Scientist: How does a nanobody grip a site where a small hydrophobic patch and a strand's backbone sit between an acidic loop and exposed arginines? That is the problem posed by this PadR family transcriptional regulator from an Acidobacteriota bacterium.

The target is: MTEPYLGEFEQTVLLAILRVGDDAYAIPILDQIHEHTGRRVARGALYTALDRLEAKGCLRSRVGEPLAERGGRARRYYTVTPGALRALKQARASLLRLWRGLEARLDSKS

The starting nanobody is: QVQLQESGGGLVMTGGSLRLSCAVSGRTDSVAAVAWFRQAPGKEREFVSGMNFLFGTTYSADSVKDRFTISRDKTKNTVYLQMNSLKPEDTAVYYCAAGLGFFRRGIRDEKHYDYWGQGTQVTVSS

This is the structural model for those sequences.
């Protein structure tokens, strides 16, 4: 079974959504990326990745109820699909196979 | 497209047990969660118990958590609801529902479910 290919940033976004858990929208997704990777990602770049991931079937989205503190504007919430999770696991496994045997050499001069 | 078929409902005495089955077919590899909801006459549909397929975690409503157990037979693509120590207030139509995205506590919210079975009646008599 062939899972969709995921670029590095796409994997980062999917993992951030999984770390948010429920009610994932742009702000907490960006916060998770910054907290765990140090990267400051522009909202536009995030929205582009979210759209592409949804088109690939890696995400589903829904529009939530309007919030009074946001002037009645609704948020778009995202969730990861089973296909995306399989692709993430496969990507991780592939990278770990490439790392095998290199950890000591890469860490020995710290 | 996902299809759901409930079975196992019926009439049972207070204190009795039933096991409901939810057979899942179609694009089963797209299903991220299955949950049971129920609706008694004149009441709103409410969450009963659900399972997240990624981590195998389960959630149950407080009113049933010590009496009902959700389980899955992955080889048969079937989710079960074991209902023990049944009470008259458990009388309802029970629906299984399938969702296509990962949630944790959000599994309790019916808006996250896209596919629903026809329902099976459970009647608990005194």
């Amino acid at each position: 079974m062939t899972e969709p290919y995921l670029g590095e940033f796409e994997q980062t976004v999917l993992l951030a959504i999984l770390r948010v858990g429920d009610d994932a929208y742009a702000i907490p997704i960006l916060d998770q990326i910054h907290e765990h990777t140090g990267r400051r990602v522009a909202r536009g770049a995030l929205y582009t990745a979210l759209d592409r991931l949804e088109a690939k079937g890696c995400l589903r989205s829904r529009v939530g109820e309007p919030l009074a503190e946001r002037g009645g504007r609704a948020r778009r919430y995202y969730t990861v699909t089973p296909g995306a999770l399989r692709a993430l696991k496969q990507a991780r496994a592939s990278l770990l196979r490439l790392w095998r045997g290199l950890e000591a050499r890469l860490d020995s001069k710290s | 497209q996902v299809q759901l078929q409930e079975s196992g409902g019926g009439l049972v005495m207070t204190g009795g047990s039933l096991r409901l089955s939810c057979a899942v077919s179609g694009r089963t590899d797209s299903v991220a969660a299955v949950a049971w909801f129920r609706q008694a006459p004149g009441k709103e549909r409410e969450f009963v118990s659900g399972m997240n397929f990624l981590f195998g975690t389960t959630y149950s409503a407080d009113s049933v958590k010590d009496r009902f157990t959700i389980s899955r037979d992955k080889t048969k693509n079937t989710v079960y609801l074991q209902m023990n120590s049944l009470k008259p207030e458990d009388t309802a139509v029970y629906y299984c529902a399938a969702g296509l995205g990962f949630f944790r506590r959000g599994i309790r919210d019916e808006k996250h479910y896209d596919y629903w079975g026809q329902g099976t009646q459970v009647t608990v008599s005194s």

Colleague: Every structure and outcome here is computed, without experimental confirmation. Numbering runs sequentially along each chain, not by an antibody scheme. Each design changes the template, meaning the best binder so far, and is compared with it.

Scientist: In the binder's CDR3, Arg104 touches the target's Leu18, Gly21 and Asp22, while His112 hydrogen-bonds to target Arg62. Is predicted binding impaired by Arg104Thr + His112Phe?

Colleague: Not at all; it's enhanced, and this becomes the template. Thr104 hydrogen-bonds to target Asp22 and Asp23, and Phe112 rests against Arg62. Binder Arg105 gains a salt bridge to Asp22, though Phe102 loses a backbone bond to target Thr79. A short hydroxyl side chain probably suits the acidic loop, but either change could be responsible.

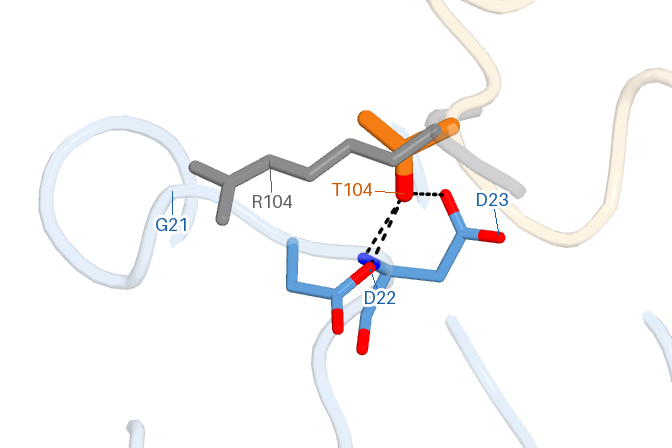
Arg104Thr beside Gly21, Asp22 and Asp23, with the old side chain overlaid in gray, the new one orange and target residues blue. In every panel, a dashed line is a polar contact in that particular model; the text follows the consensus of the predictions, so the two can differ.

Scientist: Binder Val34 makes no steady contact, Phe102 pairs backbones with target Val80 and touches Thr81, Pro82 and Leu85, and Phe103 meets target Thr79. True or false: Val34Met + Phe102Trp + Phe103Tyr would boost predicted affinity.

Colleague: False; it drops sharply, and no reliable binding arrangement emerges. Added bulk might disturb either the interface or the nanobody's own packing.

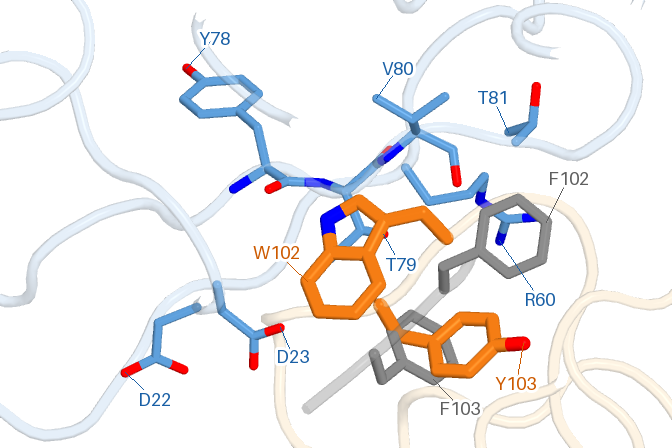
Phe102Trp + Phe103Tyr overlaid on the template's pose, near target Asp22, Thr79 and Val80.

Scientist: Consider Val31Ala + Phe102Met + Phe112Asn. Val31 grazes target Pro82, Phe102 covers the patch around Val80, and Phe112 leans on Arg62. Does this raise, lower or preserve modelled binding?

Colleague: It lowers it greatly, leaving the placement uncertain. Removing two aromatic rings plausibly costs packing.

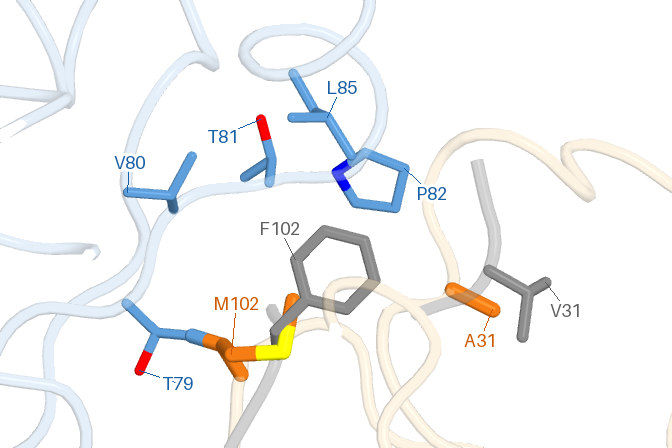
Phe102Met + Val31Ala near target Val80, Pro82 and Leu85.

Scientist: Binder Asp29 forms a salt bridge with target Arg86, and Gly101 skims the target's strands beside Phe102. Is predicted binding impaired by Asp29Ser + Gly101Lys + Phe102Tyr?

Colleague: Yes, severely, with no dependable contacts to read. Removing an acid and adding a lysine may be unfavorable near the target's arginines.

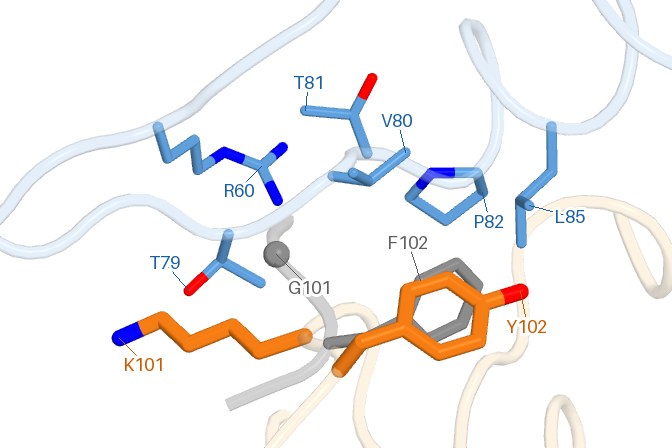
Phe102Tyr + Gly101Lys near target Arg60, Thr79 and Val80.

Scientist: Binder Arg105 pairs with target Asp22, Gly106 bonds through its backbone to Asp23, and Phe112 contacts Arg62. True or false: Arg105Asn + Gly106Arg + Phe112Trp would boost computed affinity.

Colleague: False; it goes down. Asn105 hydrogen-bonds to Asp22, Arg106 forms a salt bridge with Asp23, and Trp112 spreads over target Arg62, Tyr77 and Thr79. However, binder Thr104 loses packing and backbone-mediated bonds at the acidic loop, which may outweigh those additions.

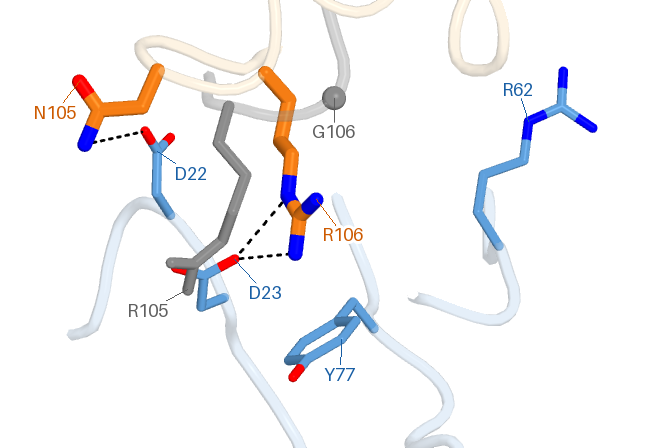
Arg105Asn + Gly106Arg near target Asp22 and Asp23.

Scientist: Consider Asp29Gly + Phe112Leu + Asp114Glu, whose original residues engage target Arg86, Arg62 and Arg60, respectively. Does predicted binding rise, fall or hold?

Colleague: It falls steeply, and the binder cannot be placed reliably. Disturbing three arginine contacts at once, two of them salt bridges, may be too much.

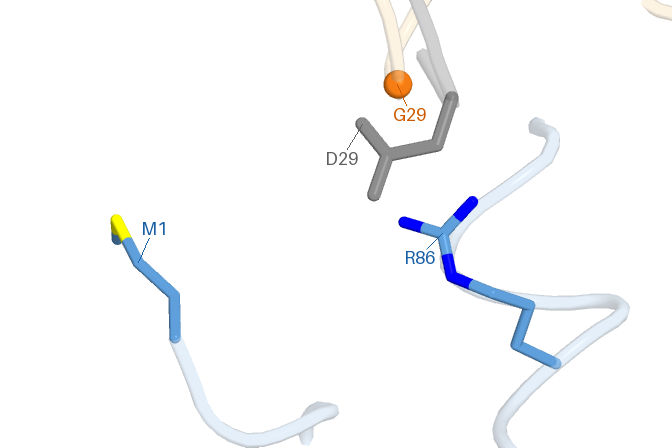
Asp29Gly near target Met1 and Arg86.

Scientist: Asn52 in the binder's CDR2 has no steady contact, while Phe102 and Phe103 lie along target Val80 and Thr79. Is modelled binding impaired by Asn52Asp + Phe102Trp + Phe103Tyr?

Colleague: No, it's enhanced, and all three changes enter the template. The binder shifts: Trp102 reaches target Leu18 and Gly21, with backbone bonds to Thr79 and Val80, and Tyr103 touches Asp22 and Thr79. Binder Leu54 gains target Pro82 and Phe55 gains Leu18 and Leu85, although Asp29 loses its salt bridge and Thr104 some loop contacts.

Broader hydrophobic coverage is a plausible reason. Yet the same aromatic pair fares badly alongside Val34Met, so Met34 may hurt, Asp52 may help, or both. Asp52 has no steady target contact to explain a benefit.

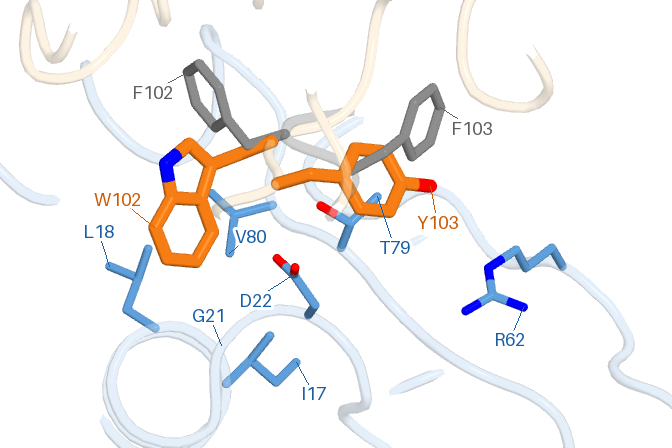
Phe102Trp + Phe103Tyr near target Leu18, Gly21, Asp22, Thr79 and Val80.

Scientist: Binder Leu54 covers target Pro82 and Leu85, and Thr104 bonds to Asp22 through both backbone and side chain. True or false: Leu54Ile + Thr104Pro would boost predicted affinity.

Colleague: False; it declines. Ile54 keeps the same partners, but Pro104 merely rests against target Gly21 and Asp22, and binder Phe55 and Tyr103 lose some packing. Proline has neither a hydroxyl nor a backbone NH, a loss that a new salt bridge from Arg105 to target Asp23 may not repay.

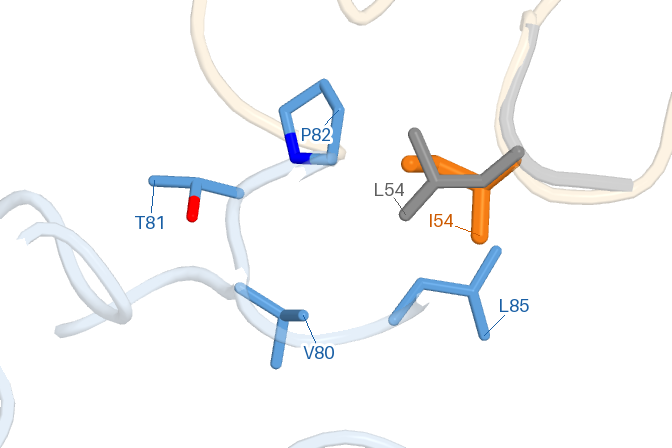
Leu54Ile near target Pro82 and Leu85.

Scientist: Consider Ala33Leu + Val34Met + Phe53Tyr, at positions with no steady target contact. Does this raise, lower or preserve expected binding?

Colleague: It lowers it drastically, with no credible complex. Contacts don't explain this, though larger residues might distort the binder's loops. Val34Met recurs here, making it suspect without isolating it.

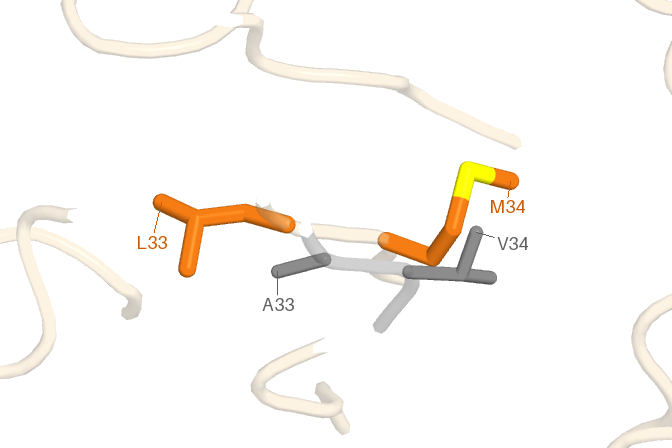
Ala33Leu + Val34Met, with no target residue close enough to draw.

Scientist: Binder Tyr103 touches target Asp22 and Thr79, and Thr104 hydrogen-bonds to Asp22. Is predicted binding impaired by Tyr103Phe + Thr104Arg?

Colleague: Yes, greatly. Phe103 retains only Thr79, and Arg104 keeps only the backbone bond to Asp22. Despite its charge, the arginine forms no salt bridge, suggesting that a well-placed hydroxyl is worth more here.

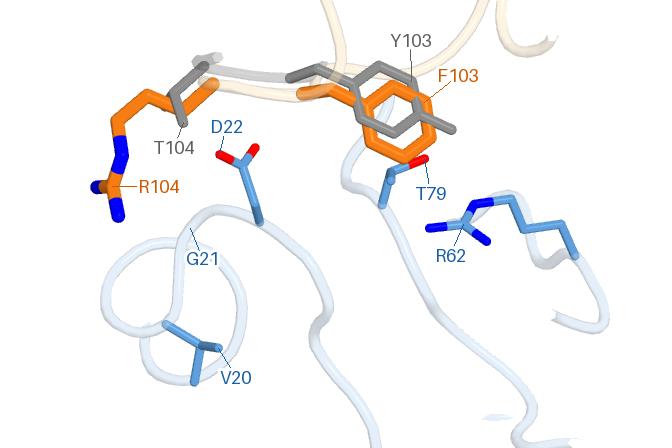
Thr104Arg + Tyr103Phe near target Gly21, Asp22 and Thr79.

Scientist: Binder Leu54 and Phe55 together cover target Leu18, Pro82 and Leu85, while Tyr103 spans Asp22 and Thr79. True or false: Leu54Arg + Phe55Leu + Tyr103Leu would boost modelled affinity.

Colleague: False; it plunges, and the binder's position becomes unclear. Putting charge on a hydrophobic patch while removing two rings probably spoils the fit.

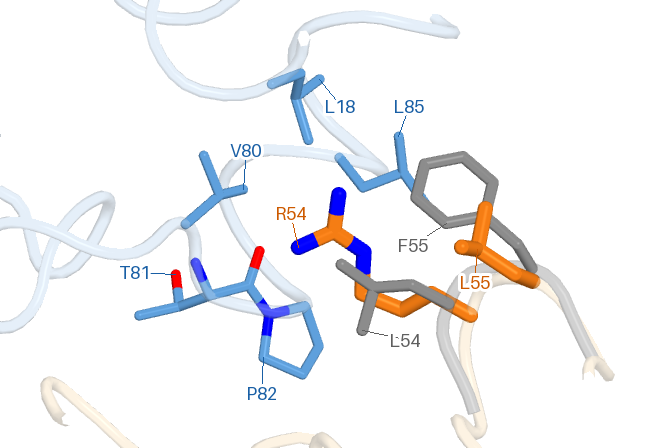
Leu54Arg + Phe55Leu overlaid on the template's pose, near target Leu18, Pro82 and Leu85.

Scientist: Consider Trp102Phe + Arg105Asn. Trp102 lies against target Leu18 and Gly21, and Arg105's backbone bonds to Asp22. Which way does predicted binding go?

Colleague: Far down, with no trustworthy arrangement. Phenylalanine serves in earlier templates, so the shifted interface may need the larger ring, or Asn105, present in another weaker design, may be the problem.

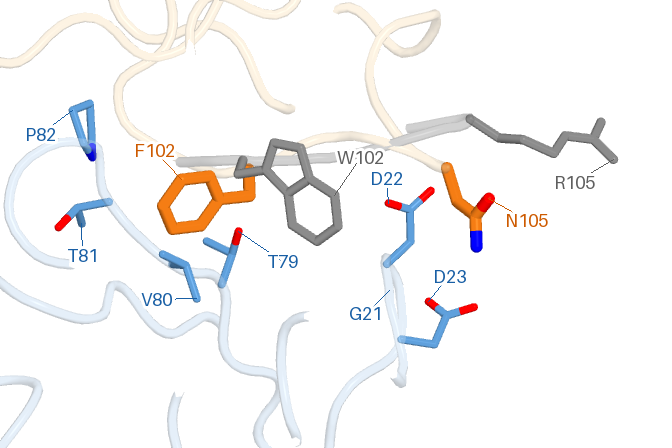
Trp102Phe + Arg105Asn overlaid on the template's pose, near target Gly21, Asp22 and Val80.

Scientist: Binder Asp29's backbone bonds to target Arg86, Tyr103 meets Asp22 and Thr79, and Asp114 pairs with Arg60. Is computed binding impaired by Asp29Met + Tyr103Leu + Asp114Glu?

Colleague: Yes, heavily, and the new contacts are unresolved. Leucine lacks tyrosine's flat face and glutamate's extra length could misplace the charge, but the loss of Asp29 may also matter.

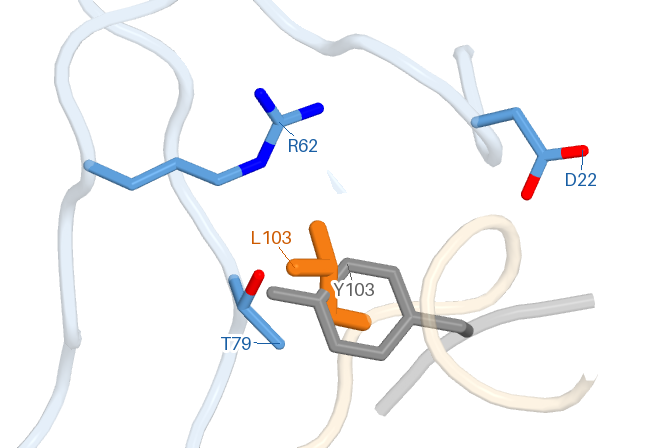
Tyr103Leu near target Asp22, Arg62 and Thr79.

Scientist: With Tyr103 on those same partners and Phe112 against target Arg62, true or false: Tyr103Phe + Phe112His would boost predicted affinity.

Colleague: False; it stays about level, and the template stands. Phe103 touches both Asp22 and Thr79, while His112 only brushes Arg62. Both positions seem to tolerate these alternative rings. That points to Thr104 as the likelier source of the gain with Arg104Thr + His112Phe, and to its removal as the cost in Tyr103Phe + Thr104Arg.

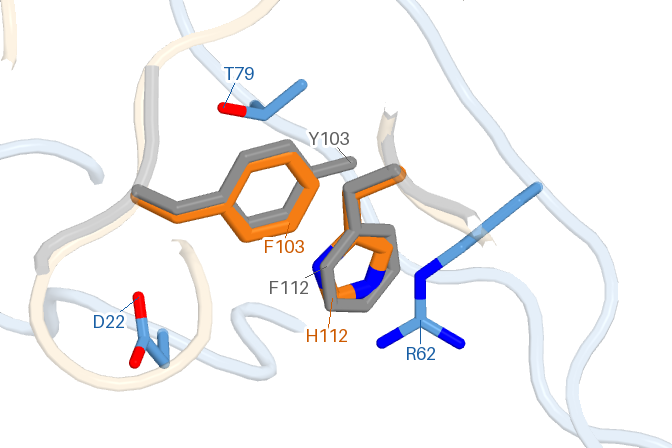
Tyr103Phe + Phe112His near target Asp22, Arg62 and Thr79.

Scientist: Consider Ser30Met + Gly101Ala. Ser30 grazes target Pro82, and Gly101 lightly contacts Arg60, Thr79 and Val80. Does this raise, lower or preserve modelled binding?

Colleague: It lowers it sharply, without a convincing placement. Glycine may allow a close approach or backbone shape that alanine cannot, though Met30 could also interfere.

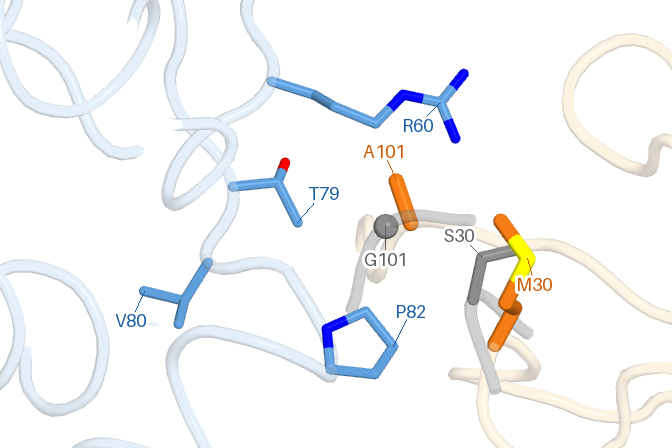
Gly101Ala + Ser30Met near target Arg60, Thr79, Val80 and Pro82.

Scientist: Binder Trp102 reaches from the target's strand to Leu18, and Phe112 rests on Arg62. Is predicted binding impaired by Trp102Tyr + Phe112Gln?

Colleague: Yes, badly, and no clear interface emerges. Both changes reduce nonpolar surface, which may loosen the packing.

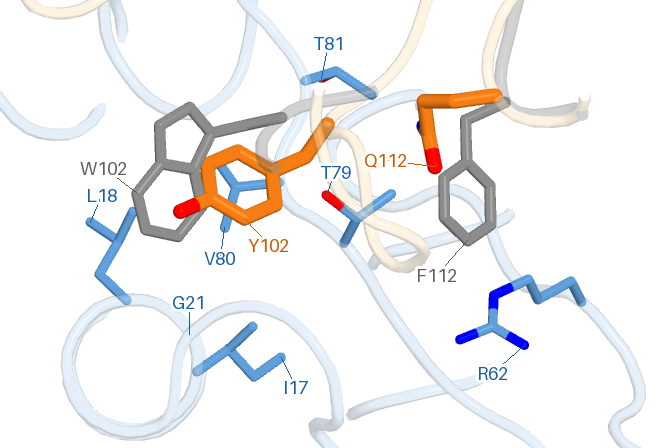
Trp102Tyr + Phe112Gln overlaid on the template's pose, near target Leu18, Arg62 and Val80.

Scientist: Binder Phe55 touches target Leu18 and Leu85, while Tyr103 and Gly106 both meet Asp22. True or false: Phe55Leu + Tyr103Pro + Gly106Tyr would boost expected affinity.

Colleague: False; it falls a long way, leaving the geometry in doubt. Adding proline and replacing glycine could reshape CDR3, besides the loss of Phe55's ring.

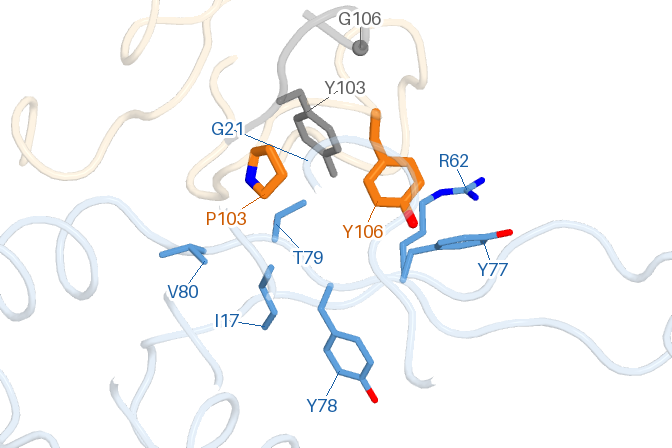
Tyr103Pro + Gly106Tyr near target Gly21, Arg62 and Thr79.

Scientist: Consider Tyr103Ser + Thr104His, replacing the ring against target Thr79 and the hydroxyl bonded to Asp22. Does predicted binding rise, fall or hold?

Colleague: It falls greatly, with no dependable complex. Serine is probably too small to replace the ring, and histidine may not reproduce threonine's bonding geometry.

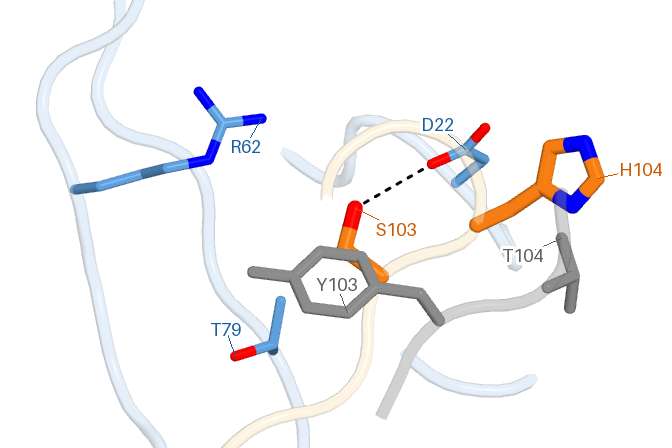
Tyr103Ser + Thr104His near target Asp22, Arg62 and Thr79.

Scientist: Which design comes out best overall?

Colleague: The one carrying Asn52Asp + Phe102Trp + Phe103Tyr + Arg104Thr + His112Phe. Its predicted binding is far better than the starting nanobody's, with moderate confidence in the interface.

Its sequence is: QVQLQESGGGLVMTGGSLRLSCAVSGRTDSVAAVAWFRQAPGKEREFVSGMDFLFGTTYSADSVKDRFTISRDKTKNTVYLQMNSLKPEDTAVYYCAAGLGWYTRGIRDEKFYDYWGQGTQVTVSS

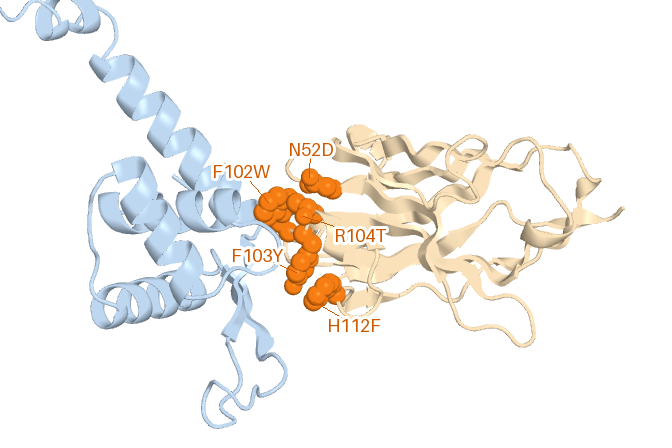
The whole final complex, with the target pale blue, the binder pale orange and side chains that differ from the start as orange spheres.

Scientist: So what does this target want from a binder?

Colleague: The predictions favor a CDR3 that bonds through its backbone to target Thr79, Val80 and Asp22. On the binder, that goes with tryptophan at 102 reaching target Leu18, tyrosine or phenylalanine at 103 over Thr79, and threonine at 104 offering Asp22 a hydroxyl. Hydrophobic Leu54 and Phe55 cover the target's helical patch, a ring at 112 sits by target Arg62, and Asp114 pairs with target Arg60.

Because the changes come in groups, advice on any single position is an inference. With that caution, the predictions favor keeping the binder's Gly101, Arg105 and Gly106, and avoiding extra bulk at 33 and 34, charge at 54, nonaromatic residues at 102, 103 and 112, and replacements at 104 that give up the side-chain hydrogen bond to the acidic loop.